User: The target is a PadR family transcriptional regulator from the TACK group.

Target sequence: MFNTKLKKIILHILRDKGGLHAYGIIKAFNEYTLGYYKPSTGALYPALKSLVEEGMVEEALVDGRKIYRLTDKGRIAISLDTPLQEHIKRVIAKDAPYRELWNIGKTIFSNWDKLDNSRREKVKMLVNEFEIRIREVIEGG

Starting minibinder: NEEISEEGREALLAFARAMALALAQGYRQELIEAGITDEEILDEVTQEAYERLLEIFKEMIDE

A model of the two together, with the target as the first chain:
């Protein structure tokens, strides 16, 4: 029932702004989404309850008001989202030869059933020699 | 415009899964080296990384 994106945005808000009461969270949604998305209280409270039950958010009383804030588990979970995005960006960037390796694989596998046994063995030999030559470069050879 | 045979596509999907898995395990290792030790968190994030990388590679099949 709970919207996974709604829960992630709540975690982001609490990470950036610290502990907030429920109205403060709704207000922060408006700022984060430039007014395009504003959860109702009917959607917000079940999402908060779920995050509390999961151990991601805790309730606290500050000056007599109920405040929601991240637990250590919640801080760890949301802090990993940005490094994951950056890791994926590195994978698809041209800093390393991921595209070239993909292209080699696509060429081989897209044509494999068209190759006779002699050519299949030649492709296997080339791939093996390629790996050996790469290892030599990495090891200074 | 050349059609990839069904067998070729299945092999390319297997290759895509292998690449995505290897890269997701590399990310898992980065997290371990950064001091993340909670196995449930590591498993969850590794699975999410795998799924996202696999989706990217699957899109590249249909290019």
């Amino acid at each position: 029932m709970f919207n996974t994106k709604l829960k992630k945005i709540i975690l982001h808000i609490l990470r950036d702004k610290g502990g907030l009461h429920a109205y403060g969270i709704i207000k922060a949604f408006n700022e984060y989404t430039l007014g395009y998305y504003k959860p109702s209280t009917g959607a917000l409270y079940p999402a908060l309850k779920s995050l509390v039950e999961e151990g991601m958010v805790e309730e606290a009383l500050v000056d007599g008001r109920k405040i929601y804030r991240l637990t250590d588990k919640g801080r760890i979970a949301i802090s990993l989202d940005t490094p994951l995005q950056e890791h994926i960006k590195r994978v698809i960037a041209k800093d390393a030869p991921y595209r070239e390796l993909w292209n080699i694989g696509k060429t081989i596998f897209s044509n494999w059933d068209k190759l006779d046994n002699s050519r299949r063995e030649k492709v296997k030999m080339l791939v093996n020699e390629f790996e050996i030559r790469i290892r030599e470069v990495i090891e200074g050879g | 415009n050349e059609e990839i045979s069904e067998e070729g596509r299945e092999a390319l999907l297997a290759f895509a899964r292998a690449m995505a898995l290897a890269l997701a395990q590399g990310y898992r290792q980065e997290l371990i080296e950064a001091g993340i030790t909670d196995e449930e968190i590591l498993d969850e994030v590794t699975q999410e990384a795998y799924e996202r990388l696999l989706e990217i590679f699957k899109e590249m099949i249909d290019e």

Every structure and binding effect discussed here is a computational prediction, not a measurement.

The first design is S5Q+F57I+M60F+I61S. Binder S5 hydrogen-bonds to target D113, while the other three rest against target W102. True or false: it is predicted to bind less tightly than its parent, the starting minibinder.

Model: True, so the parent stays. No reliable pose emerges, which leaves the cause open, though disturbed packing around W102 is plausible.

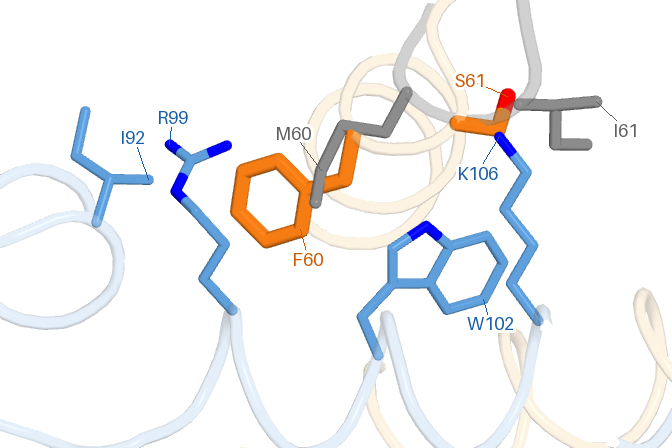
M60F+I61S near target R99, W102 and K106, with old side chains gray, new ones orange and target residues blue. The close-ups each come from a single predicted structure, whose polar contacts are dashed; some don't hold up in repeat predictions, and the text doesn't count them.

User: Binder L53 lies against target I88 and V91. Is predicted binding gained or reduced with L53M?

Model: Neither; it is about the same, and leucine stays. Methionine only grazes I88, perhaps offset by new contacts elsewhere with target K73 and I76.

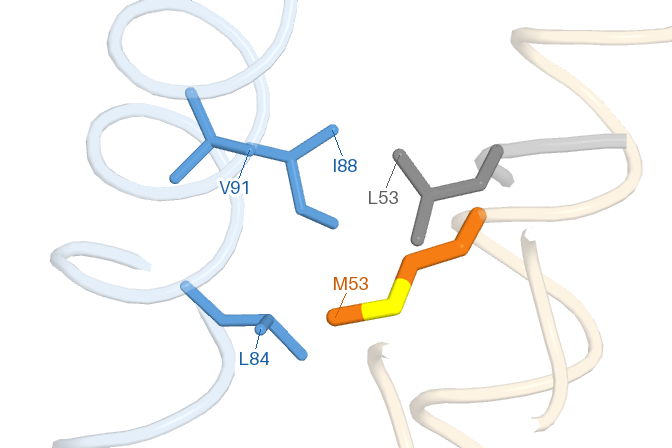
L53M beside target L84, I88 and V91.

User: Next is Y27E+E30D+R52M+E63I. Binder Y27 contacts target P83, L84 and H87, and binder E30 pairs with target R90. Which is predicted to bind more tightly, design or parent?

Model: The parent. The design cannot be placed with confidence; trading an aromatic ring for a charge on a largely nonpolar patch may contribute.

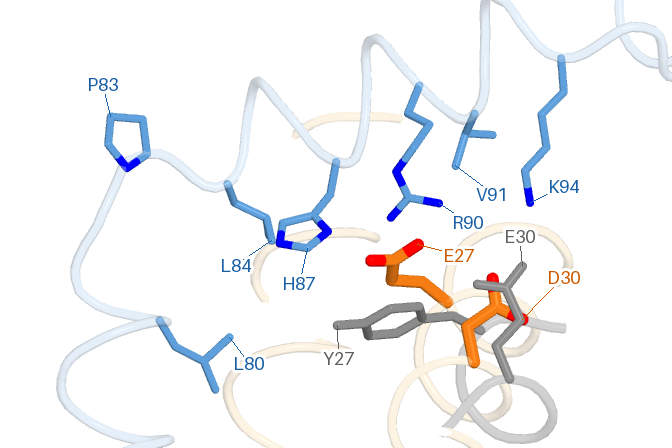
Y27E+E30D near target P83, L84, H87 and R90.

User: Binder G8 grazes target F109, and binder L12 lies on target W102 and K106. Can G8W+L12T+E30L+I56V out-bind the parent in the predictions?

Model: No, it falls far short, with no dependable pose. Crowding by tryptophan or loss of the E30 salt bridge could matter, but neither is tested alone.

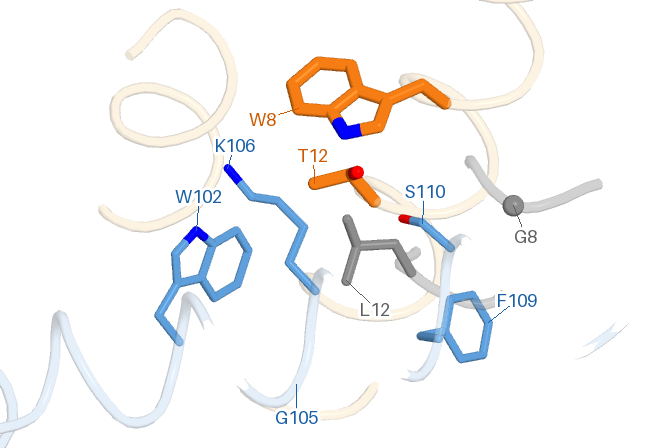
G8W+L12T near target W102, K106 and F109.

User: L12F+E30L+L31P+E63R also replaces binder L31 and E63, which brush target L80 and K106 respectively. Is it bad news for predicted binding?

Model: Yes, very bad, and the pose is uncertain. Proline may disrupt the binder's first helix, and leucine cannot form a salt bridge with target R90.

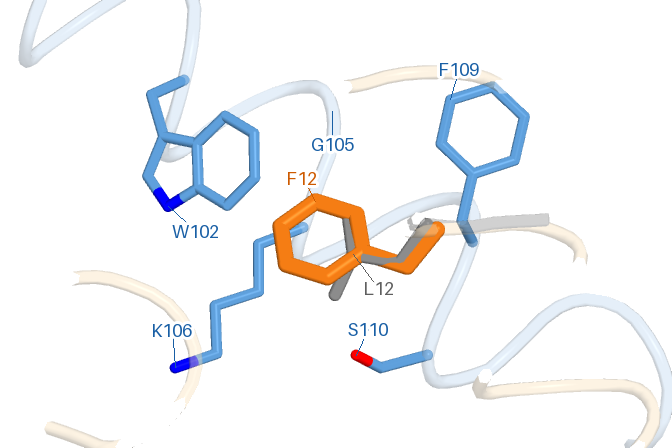
L12F laid onto the parent's pose, near target W102, K106 and F109.

User: I4Q+M19F+Y27W+L53I changes binder M19, on target W102, and enlarges the ring beside target H87. True or false: predicted binding is weaker than the parent's.

Model: True. Tryptophan may be too bulky at position 27, but without a trustworthy pose, contacts cannot explain the result.

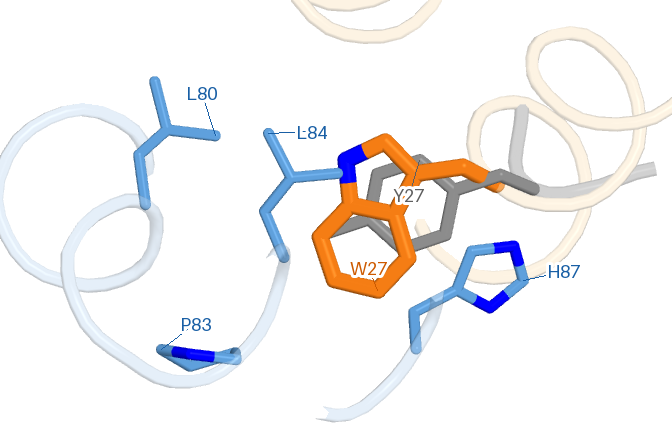
Y27W beside target L80, P83, L84 and H87.

User: Binder Y27 also hydrogen-bonds to the backbone of target L80 and L84, while binder Q47 and E59 make no lasting contact. Does M19F+Y27F+Q47K+E59K raise or lower predicted binding?

Model: Neither, so the parent stays. Binder F19 only brushes the target, and F27 keeps the ring's packing without the hydrogen bonds, suggesting that the hydroxyl is dispensable.

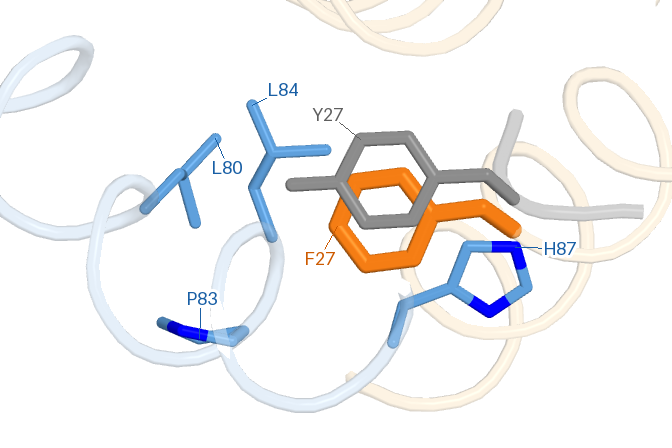
Y27F beside target L80, P83, L84 and H87.

User: In G26S+Y27F+E44L+R52Q, binder G26 and E44 start without stable contacts, while R52 leans on target L84 and I88. Do the predictions favor this design or the parent?

Model: This design, which becomes the parent. Binder L44 meets target M56, binder Q52 hydrogen-bonds to target Q85, and binder S26 grazes target H87. Binder V45 also gains target L80. Added nonpolar contact and the hydrogen bond probably help, though no single substitution can be credited.

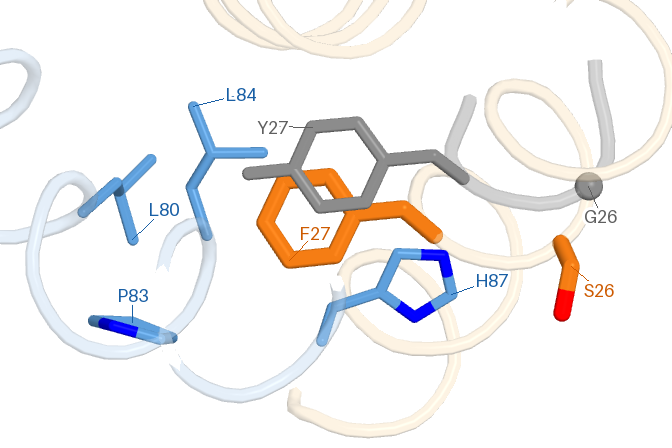
G26S+Y27F near target P83, L84 and H87.

User: Binder L12 and F15 both cover target W102 and F109. Is L12V+F15Q+E30F+L53F expected to out-bind the new parent?

Model: No, it falls far behind and has no convincing pose. A smaller valine and a polar glutamine would probably cover those aromatic rings poorly, and E30's charge is removed too.

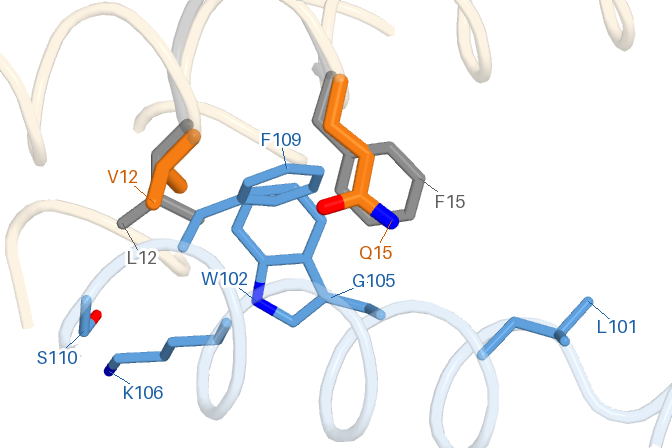
L12V+F15Q laid onto the parent's pose, near target W102, G105 and F109.

User: Binder S5 bonds to target D113, binder E3 and S26 touch the target lightly, and E51 has no regular partner. Is E3D+S5E+S26F+E51L bad news for modelled binding?

Model: Yes, the loss is large. The pose is unresolved, but glutamate at position 5 might repel D113, and phenylalanine might crowd target H87.

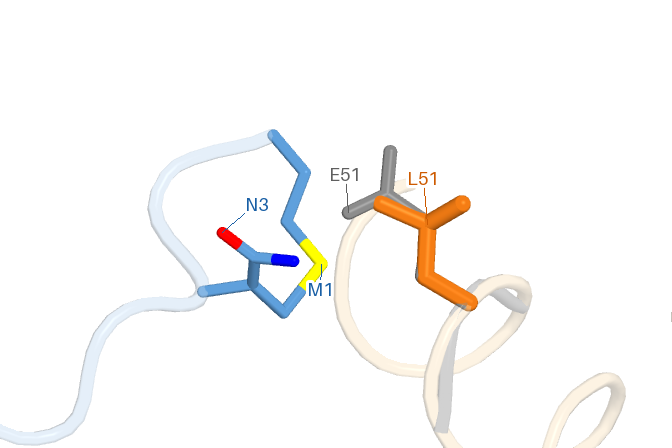
E51L laid onto the parent's pose, near target M1 and N3.

User: A11I+L12P+L23M+F57W alters residues lying on target V91, Y98, W102, K106 and F109. True or false: its computed binding is weaker than the parent's.

Model: True. Binder P12 keeps only target W102, binder M23 loses target Y98, and binder W57 shifts from target W102 to V91. The hydrogen bond to target D113 also disappears, possibly because proline distorts the first helix.

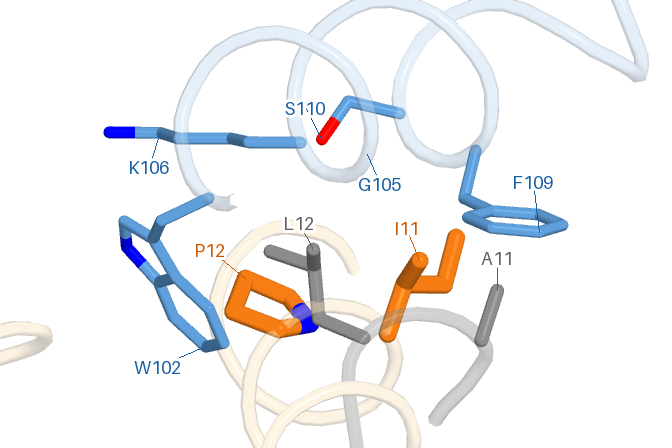
A11I+L12P near target W102, K106 and F109.

User: Binder L53 still rests on target I88 and V91. Is predicted binding gained or reduced with L53Y?

Model: Gained, and this becomes the parent. Tyrosine keeps both contacts, presses against target H87 and hydrogen-bonds to its side chain and backbone. Binder S26 now bonds to that histidine too, while binder L23 and E30 stop doing so. A ring with a polar tip seems to suit this partly polar site, offering what leucine and methionine cannot.

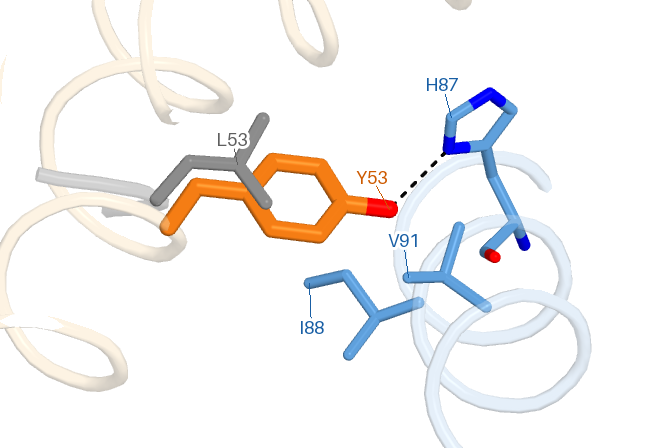
L53Y beside target H87, I88 and V91.

User: Binder V45, in the second helix, sits against target L80. Which has tighter predicted binding, V45Q or the parent?

Model: The parent, by a wide margin. Glutamine finds no stable partner, the pose shifts, and contacts with target L84 and Y98 are lost. A longer, polar side chain probably fits badly against this nonpolar surface.

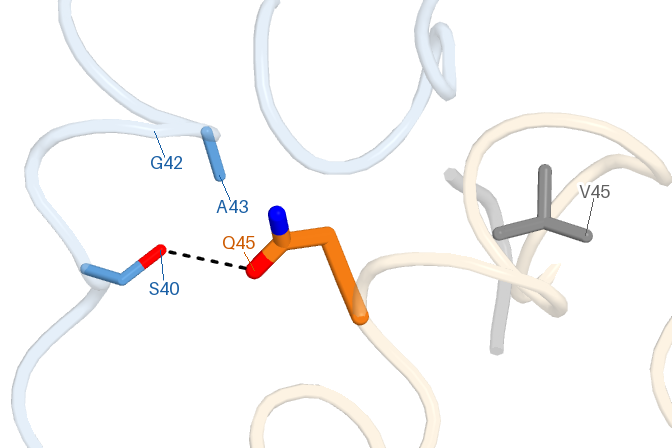
V45Q, with the parent laid onto the new pose, near target S40, G42 and A43.

User: Binder E30 pairs with target R90, binder L44 touches target M56, and binder I61 touches target W102. Can E30L+L44R+E51Q+I61Y beat the parent's predicted binding?

Model: No, it falls short. Binder R44 gains a salt bridge with target E54, but the bridge to R90 is gone and binder F57 leaves W102. Those losses may outweigh the gains.

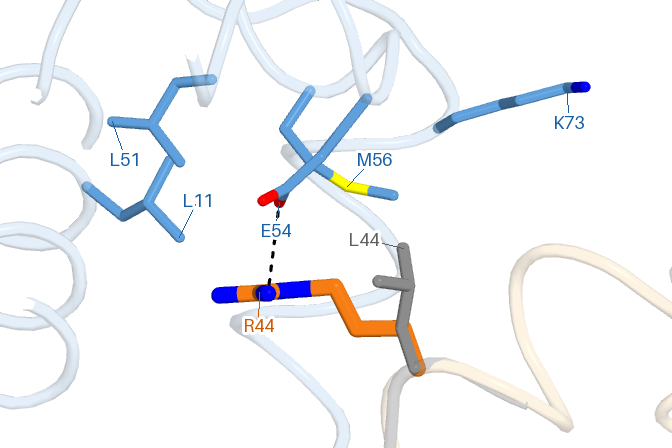
L44R near target E54, M56 and K73.

User: Binder A11 meets target F109, binder A16 and I61 meet target W102, and binder F27 lies along target H87. Is A11G+A16W+F27H+I61W bad news in the predictions?

Model: Yes, it is far worse. Binder H27 keeps the ring contacts, but binder L12 and F15 lose W102. The bulky W16 may displace them, and glycine may loosen the helix.

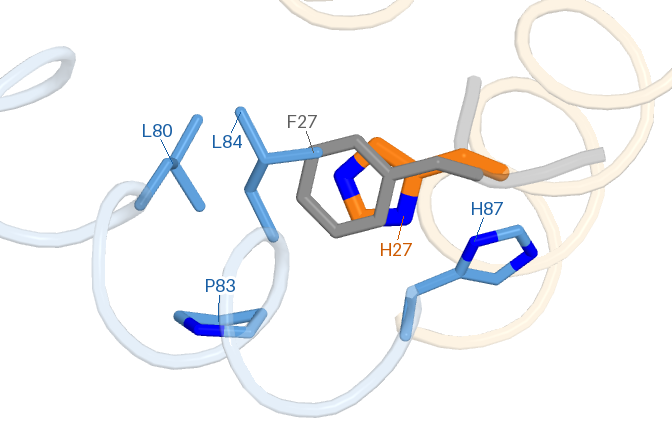
F27H beside target L80, P83, L84 and H87.

User: Binder Q52 hydrogen-bonds to target Q85 and touches I88. True or false: Q52E is predicted to bind less tightly than the parent.

Model: False; they are roughly equal, and glutamine stays. Glutamate keeps both contacts and adds a salt bridge with target K8, but repulsion from nearby target D81 may cancel the benefit.

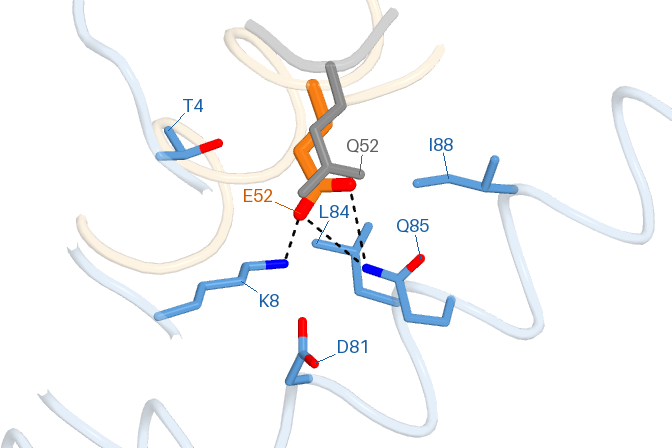
Q52E near target K8, D81, Q85 and I88.

User: Binder Q47 has no persistent target contact. Does predicted binding rise or fall with Q47K?

Model: Neither, so it is not kept. Lysine finds no partner either, which probably explains the tie.

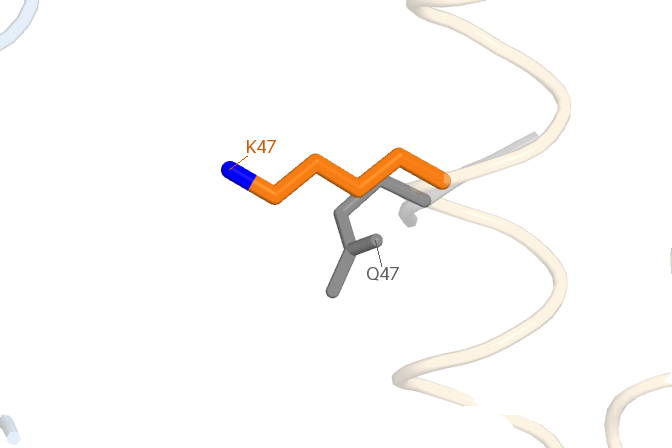
Q47K, with no target residue close enough to draw.

User: In G8S+A34R+V45G+E48L, binder G8 and E48 start with only glancing contacts, A34 with none that lasts, and V45 on target L80. Which is modelled to bind more tightly, design or parent?

Model: The design, which becomes the parent. Binder S8 hydrogen-bonds to the backbone of target F109. Binder R34 pairs with target E86, though close to the target's positive R90. Binder G45 hardly reaches target L80, but binder L48 now covers target A77 and L80. That may compensate for the missing valine, while glycine avoids inserting a polar side chain as glutamine does. The individual contributions remain unknown.

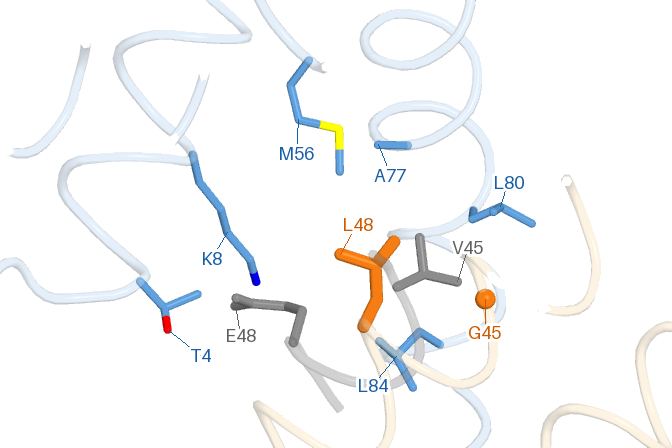
V45G+E48L near target A77, L80 and L84.

User: Binder F15 nestles against target L101, W102, G105 and F109. Is F15W predicted to out-bind the parent?

Model: No, it ties, and phenylalanine stays. Tryptophan keeps all but L101, which binder M19 picks up, so either ring appears to serve.

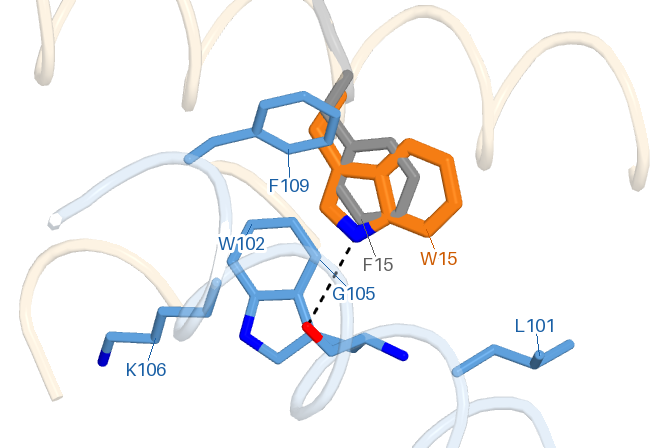
F15W beside target L101, W102, G105 and F109.

User: Which design is best overall, and what does this target want from a binder?

Model: The best carries G8S+G26S+Y27F+A34R+E44L+V45G+E48L+R52Q+L53Y. It is predicted to bind far better than the start, with a confidently modelled interface.

Final sequence: NEEISEESREALLAFARAMALALAQSFRQELIERGITDEEILDLGTQLAYEQYLEIFKEMIDE

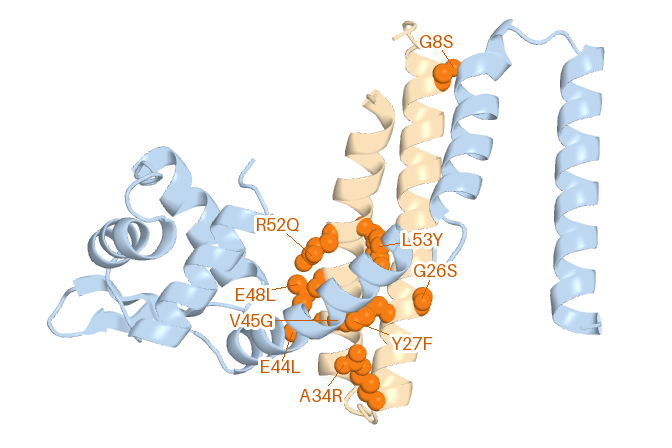
The final complex, with the target pale blue, the binder pale orange and side chains that differ from the start as orange spheres.

The predictions favor broad nonpolar coverage with well-placed polar groups. The clearest single gain is tyrosine at binder position 53, which covers target I88 and V91 while hydrogen-bonding to H87. Beside it, phenylalanine suffices at binder position 27. Target W102 and F109 call for an aromatic ring at binder position 15, supported by small A11 and A16 and nonpolar L12, M19, F57, M60 and I61. Binder I41, L44 and L48 cover target I76, A77 and L80.

Around that core, the favored design has hydrogen bonds from binder S5, S8, S26 and Q52, and salt bridges from binder E30 and R34 to target R90 and E86 respectively.

The predictions argue directly against glutamine at binder position 45. With less certainty, because these substitutions come in groups, they also disfavor replacing binder L12 or E30, putting proline in the first helix, and forcing large rings into positions 8, 16 or 26.